# Side-chain changes in a minibinder against a class I SAM-dependent methyltransferase

The starting design is a 74-residue minibinder that lays a short strand along a strand of its target, with a helix on either side. The target is a class I SAM-dependent methyltransferase from Planctomycetaceae, possibly just one domain of it. All structures and outcomes here are computed predictions, unverified by measurement.

Target sequence: MNEYWEQRKDLNYYKQVNRWLQELTEYKSLIDVGSADTPVATFGEFESRTAINYLPFPQLGGVTCIQADWMETDLKADVITCLQVLEHFEADYLKRFVEKIFRSSRVAILSVPYLWPEGACEGHKQDPVNIQKFLQLTGREPERITIVKDGTRERLVSLFKGDL

Starting binder sequence: VDPEVAAQLEAAVAILQKGEGIEIVEFPSDLLKQWFKLMRQLEDASPEDRREIRRQLRQVLREMVRQAREQSRQ

Folding the sequences together gives this model.
Amino acid sequence: MNEYWEQRKDLNYYKQVNRWLQELTEYKSLIDVGSADTPVATFGEFESRTAINYLPFPQLGGVTCIQADWMETDLKADVITCLQVLEHFEADYLKRFVEKIFRSSRVAILSVPYLWPEGACEGHKQDPVNIQKFLQLTGREPERITIVKDGTRERLVSLFKGDL
Amino acid sequence: VDPEVAAQLEAAVAILQKGEGIEIVEFPSDLLKQWFKLMRQLEDASPEDRREIRRQLRQVLREMVRQAREQSRQ
Repeated sequence: MNEYWEQRKDLNYYKQVNRWLQELTEYKSLIDVGSADTPVATFGEFESRTAINYLPFPQLGGVTCIQADWMETDLKADVITCLQVLEHFEADYLKRFVEKIFRSSRVAILSVPYLWPEGACEGHKQDPVNIQKFLQLTGREPERITIVKDGTRERLVSLFKGDL
Repeated sequence: VDPEVAAQLEAAVAILQKGEGIEIVEFPSDLLKQWFKLMRQLEDASPEDRREIRRQLRQVLREMVRQAREQSRQ
């Protein structure tokens, strides 16, 4: 039983990510980087599904679950998602982390908190993030940008072309 | 990135979400591509050309806002 996901499954930004993943029907493999307790790796229509998280996390049916540091892996997929992860890194490490995502995928879907006040969430090192800062942090121009409101909190959800 | 252009983009998002309560603001992909193209042109532009490029950026932004508003009604 996953109480974390039961409280979050109706959030608009997961629906937005799932909508895009459902549109990507020509792709066969998905990796969710920084999956935590979410089943995002089960989204969309994919033949190969992987969830990777630095900390221990629940197993998911039909998903290869890996506890590892993304930066120490050599995994690749058609589509890589990385949701609400990057804001925990300092800018230089964030850039290297996301560049590995870009070079390891054909499509990357990223989300970060949008304009959350500095200090509002322990462990966040980037807040507030606006679109200009997000472009600077990732170093690339996304193909799609969505700003998604869930109650009083907003998230920036973007889709990028990867290097594969 | 030009601070004035960046501020206009953020103001547009705030109007749509905070002012009008639109929960999902998506910029149309073709307009977003045009926005980025104009931003790149602005970086290399002469002072004379920068004013015109900023005017075109404002026009693209107005159209992005119009289409985002229209999408929210569907």

Binder Glu23, Val25 and Phe27 form backbone hydrogen bonds with target Lys149, Ile147 and Ile145, respectively. The binder's first helix lies across target Tyr114, Ile131, Gln132 and Ile147. From its second helix, Leu32 and Phe36 cover the target patch running from Leu135 to Ile145, and Arg40 pairs with target Glu141. Each trial changes binder residues in the best design so far and is compared with that design.

## Trial 1: Glu26 to Val and Phe36 to Lys

Introduced into the starting design, Glu26 to Val and Phe36 to Lys produce a large predicted loss in binding. On the strand, Val26 still touches target Thr146 but cannot make glutamate's salt bridges to target Arg19 and Arg144. Lys36 gains a salt bridge to target Glu141 while giving up the ring's contacts with Leu135 and Pro142. Either loss could be responsible, and the starting design stays.

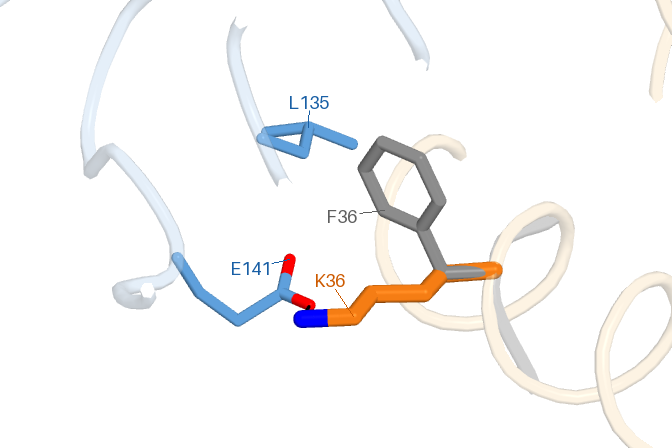
Phe36 to Lys near target Leu135 and Glu141, with the old binder laid onto the new pose; old side chains are gray, new ones orange and target residues blue. Dashes in these pictures mark polar contacts in a single prediction; the discussion ignores those that don't recur across predictions.

## Trial 2: Gln17 to Asp and Phe36 to Lys

With Gln17 to Asp and Phe36 to Lys in place, the binder is expected to bind far worse. Gln17, in the first helix, had rested on target Ile147 and hydrogen-bonded to its backbone. The variant has no reliable placement, so its contacts cannot be read. Lys36 is common to both failures, which makes it a suspect without isolating it.

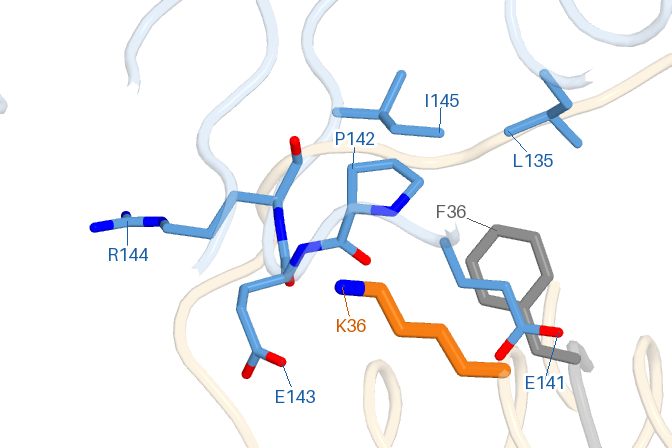
Phe36 to Lys near target Leu135 and Glu141 through Ile145, with the variant laid onto the earlier pose.

## Trial 3: Val25 to Ile

Val25 to Ile leaves predicted binding about where it was. Both residues are branched, suit a strand and make the same backbone bond to target Ile147. Binder Gln17 loses its hold on that residue at little apparent cost. Val25 stays.

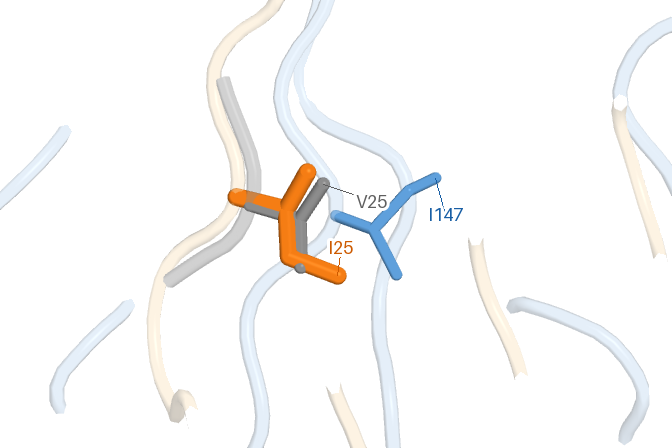
Val25 to Ile beside target Ile147.

## Trial 4: Phe27 to Leu and Ser29 to Pro

Phe27 to Leu with Ser29 to Pro is likely an improvement. Leu27, just past the strand, keeps both the backbone bond and the packing with target Ile145. Pro29, like the serine, only grazes target Glu143 and Arg144. Elsewhere, binder Glu10 gains contact with target Ile131, while binder Glu26 loses its salt bridge to target Arg19. These contacts do not clearly explain the gain, though proline may steady the start of the second helix. Both changes are carried forward.

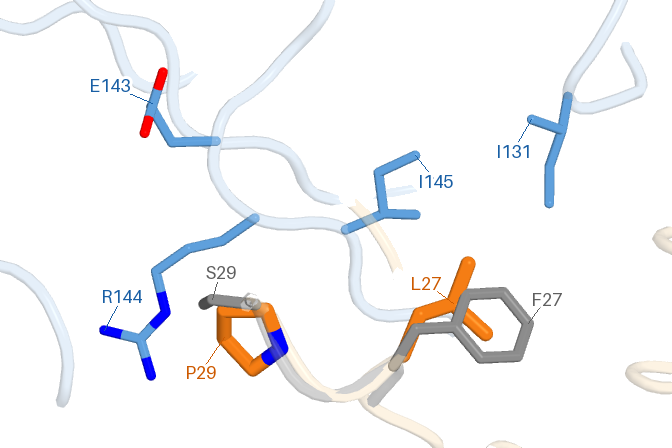
Phe27 to Leu and Ser29 to Pro, with target Ile131, Glu143, Arg144 and Ile145.

## Trial 5: Glu10 to Asp and Val13 to Ile

Introduced into the best design so far, Glu10 to Asp and Val13 to Ile produce a predicted gain in binding. The shorter Asp10 preserves the hydrogen bonds to target Tyr114 and the Ile131 backbone. One helical turn along, Val13 had by now been touching only target Ile147, whereas Ile13 also reaches Tyr114 and Ile131. Fuller coverage of this hydrophobic patch may explain the gain, but the changes share the credit. Both are kept.

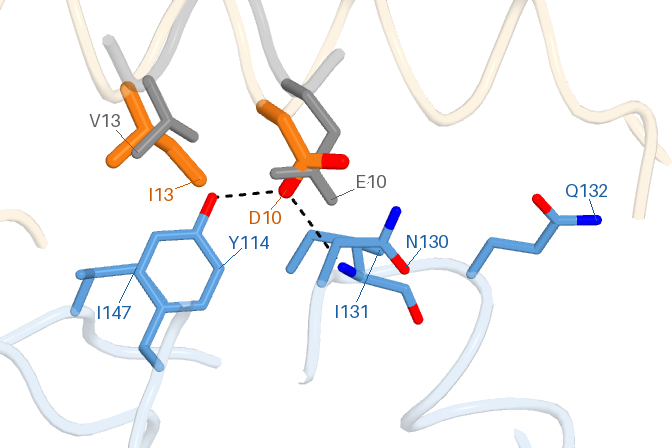
Glu10 to Asp and Val13 to Ile among target Tyr114, Asn130, Ile131, Gln132 and Ile147.

## Trial 6: Ile13 to Phe and Leu32 to Trp

With Ile13 to Phe and Leu32 to Trp, the binder plausibly binds far worse in the model. Phe13 loses target Tyr114. Trp32 leaves target Arg144 for Leu135 and Pro142, hydrogen-bonding to the latter's backbone, while binder Phe36 loses contact with that proline. The larger rings may crowd their neighbours, and neither is kept.

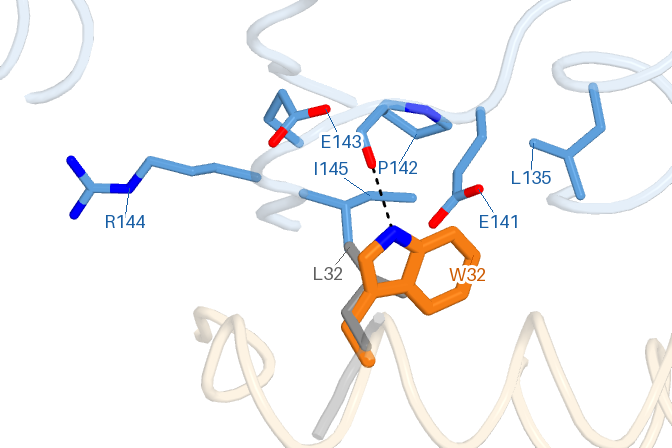
Leu32 to Trp near target Leu135 and Glu141 through Ile145.

## Trial 7: Gln17 to Thr

Gln17 to Thr shifts predicted binding favorably. The position lets go of target Ile147, makes a backbone hydrogen bond to target Lys149, and both touches and hydrogen-bonds to target Glu154. A compact side chain with a hydroxyl seems well matched to that carboxylate. This change earns the credit alone and is carried forward.

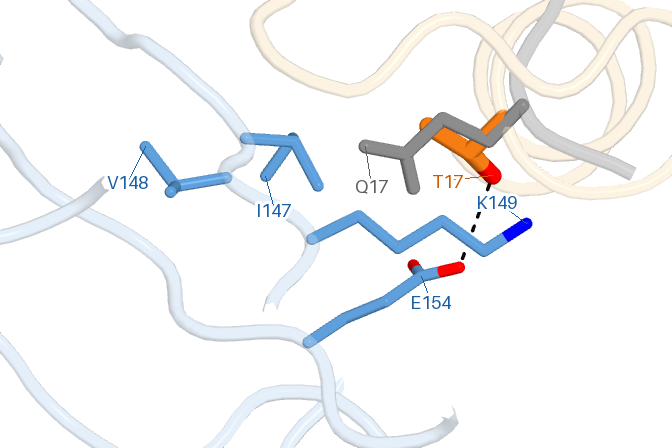
Gln17 to Thr, with target Ile147, Val148, Lys149 and Glu154.

## Trial 8: Leu32 to Ile and Phe36 to Thr

Leu32 to Ile with Phe36 to Thr is likely a setback. Ile32 trades target Arg144 and Ile145 for Ile131. Thr36 merely brushes target Leu135, where the ring had spanned Leu135, Glu141 and Pro142. The second helix probably covers its patch less well, so Leu32 and Phe36 stay.

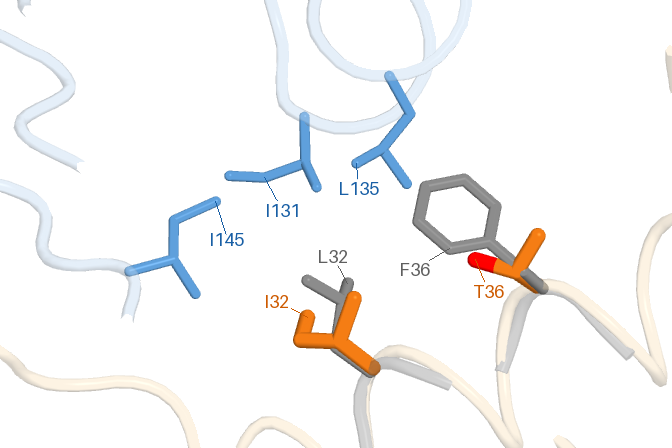
Leu32 to Ile and Phe36 to Thr near target Ile131, Leu135 and Ile145, with the old binder laid onto the new pose.

## Trial 9: Gly21 to Met and Phe36 to Tyr

Gly21 to Met and Phe36 to Tyr produce no net change in predicted binding. Met21 reaches from a loop onto target Lys149. Tyr36 keeps the ring's contacts and adds a hydrogen bond to the target Pro142 backbone. An aromatic ring appears sufficient here, and neither change is adopted.

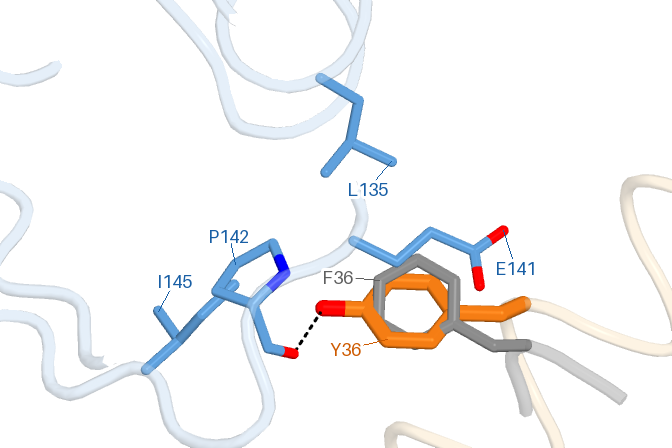
Phe36 to Tyr, with target Leu135, Glu141, Pro142 and Ile145.

## Trial 10: Val1 to Phe

With Val1 to Phe in place, the binder is expected to bind about the same. Either terminal residue makes a backbone hydrogen bond to target Gln132 and rests on target Leu135. The extra bulk finds no new partner, and Val1 stays.

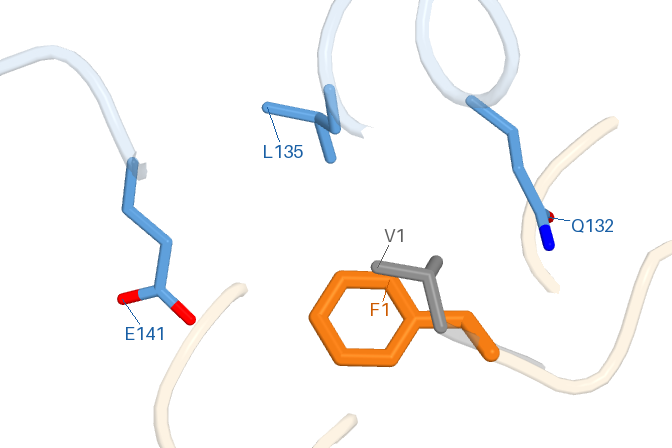
Val1 to Phe near target Gln132, Leu135 and Glu141.

## Trial 11: Ile22 to Leu and Glu23 to Asp

Ile22 to Leu with Glu23 to Asp leaves modelled binding much as it was. Loop position 22 hardly meets target Lys149 in either form. Asp23 drops the hydrogen bond to target Asn12 but retains the backbone pairing with Lys149, suggesting that the Asn12 bond is dispensable. Neither change is kept.

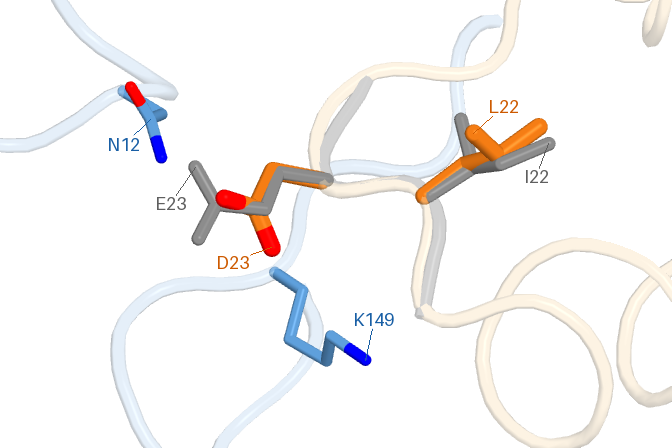
Ile22 to Leu and Glu23 to Asp, with target Asn12 and Lys149.

## Trial 12: Ala6 to Tyr and Ile13 to Met

Ala6 to Tyr with Ile13 to Met is likely a step backward. Tyr6 extends from target Gln132 onto Leu135, while binder Val1 and Pro3 lose their contacts there. Met13, like Phe13 earlier, misses target Tyr114. Isoleucine's branched shape may fit better, though neither replacement was tested alone. Both changes are dropped.

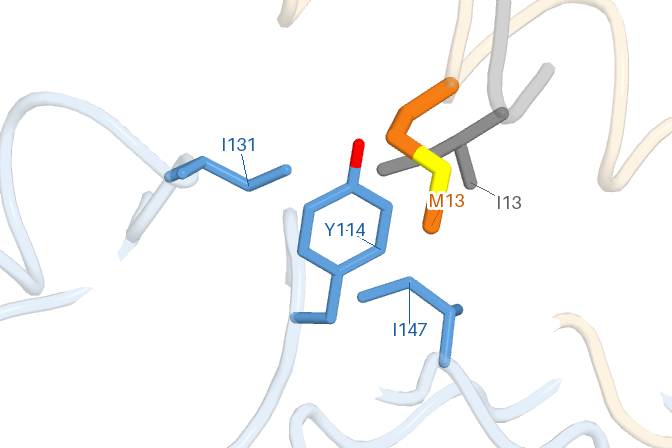
Ile13 to Met among target Tyr114, Ile131 and Ile147.

## Trial 13: Asp10 to Tyr and Phe36 to Arg

Asp10 to Tyr and Phe36 to Arg produce a large predicted loss in binding. The model cannot settle on a pose, so any explanation rests on what was removed: the carboxylate that bonded to target Tyr114 and Ile131, and the ring over target Leu135 and Pro142. Asp10 and Phe36 stay.

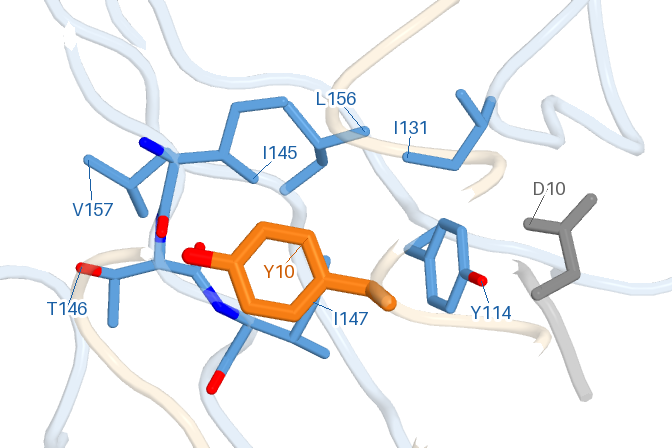
Asp10 to Tyr near target Tyr114, Ile131 and Ile145 through Ile147, with the variant laid onto the earlier pose.

## Trial 14: Thr17 to Arg and Phe36 to Asn

With Thr17 to Arg and Phe36 to Asn, the binder is expected to bind far worse. Arg17 forms a salt bridge with target Glu154 but loses the bond to target Lys149. Asn36 touches only target Glu141. The new charge pair apparently cannot offset these losses, and both changes are discarded.

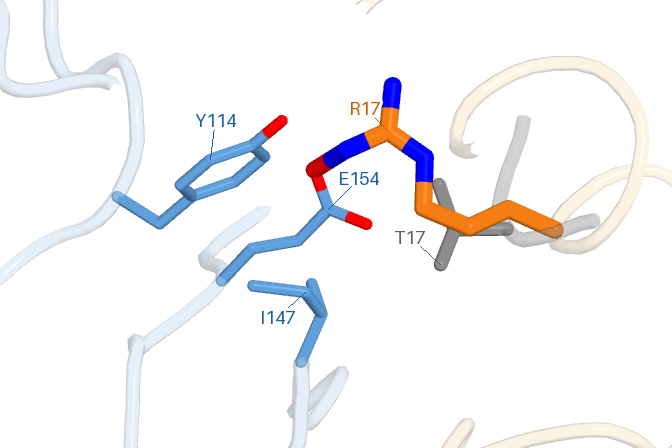
Thr17 to Arg, with target Tyr114, Ile147 and Glu154.

## Trial 15: Leu9 to Lys and Val25 to Thr

Leu9 to Lys with Val25 to Thr shifts predicted binding sharply for the worse. Lys9 scarcely reaches target Ile131, against which leucine had nestled, while Thr25 keeps the backbone bond to target Ile147. Both changes make a hydrophobic position polar, which may weaken the interface or the binder's own fold. Neither is kept.

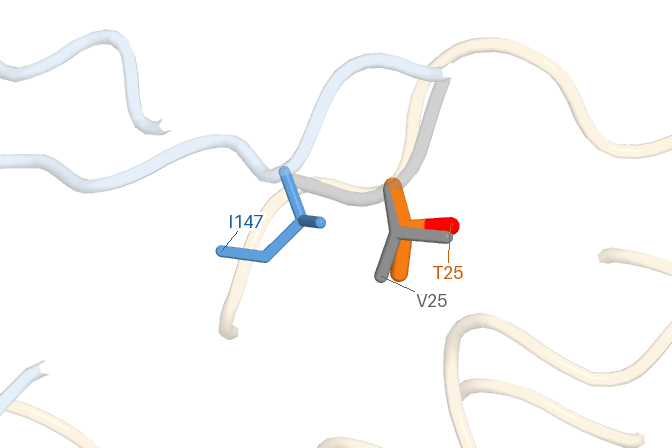
Val25 to Thr beside target Ile147.

## Trial 16: Val1 to Leu and Leu9 to Tyr

Val1 to Leu with Leu9 to Tyr is likely a setback. Leu1 touches target Gln132 but loses the hydrogen bond to it and the contact with target Leu135. Tyr9 still meets target Ile131, but binder Asp10 loses both its packing and its hydrogen bond there. The ring may be displacing its neighbour, and both changes are dropped.

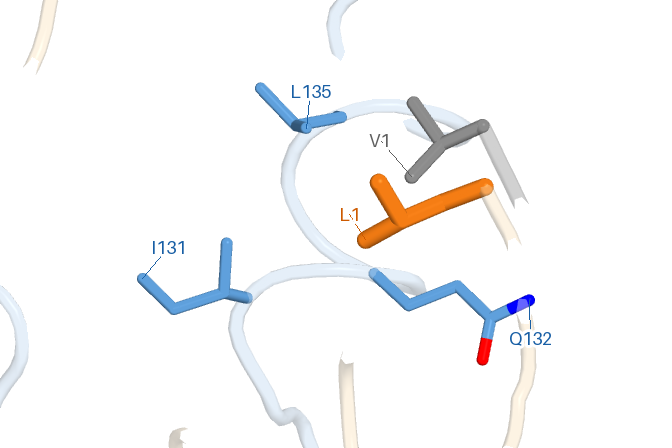
Val1 to Leu near target Ile131, Gln132 and Leu135.

## The final design and what the target favors

The best design overall comes from trial 7 and carries Glu10 to Asp, Val13 to Ile, Gln17 to Thr, Phe27 to Leu and Ser29 to Pro. Its interface is confidently modelled, and it is predicted to bind far better than the start.

Final binder sequence: VDPEVAAQLDAAIAILTKGEGIEIVELPPDLLKQWFKLMRQLEDASPEDRREIRRQLRQVLREMVRQAREQSRQ

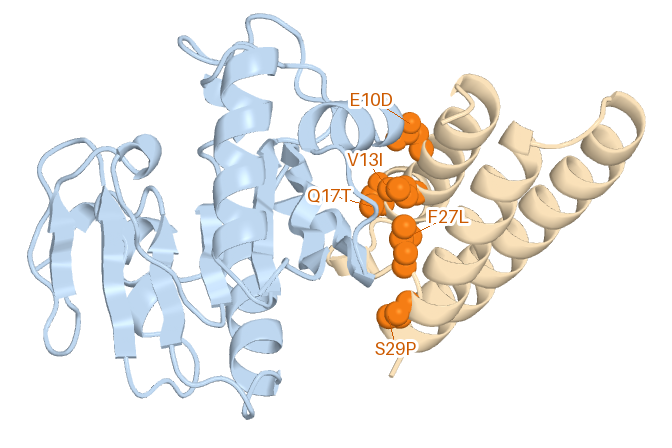
The final complex, with the target pale blue, the binder pale orange and the side chains that differ from the start as orange spheres.

The predictions favor a binder whose positions 23, 25 and 27 pair through the backbone with the target's strand, with valine or isoleucine at 25 and leucine at 27, followed by proline at 29. In the first helix they favor leucine at 9, aspartate at 10 and isoleucine at 13 around target Tyr114, Ile131 and Ile147. Threonine at 17, facing target Lys149 and Glu154, is the one gain traced to a single change.

In the second helix, the model favors leucine at 32 and an aromatic ring at 36 over target Leu135 and Pro142. Salt bridges complete the interface, joining binder Lys18, Glu26 and Arg40 to target Glu154, Arg144 and Glu141, respectively.

Most of the warnings come from paired changes and so remain tentative. The predictions argue against charged or small polar residues at 36, polar residues at 9 and 25, and bulky rings at 9, 10, 13 and 32. On this surface, a new salt bridge seems a poor exchange for lost hydrophobic packing.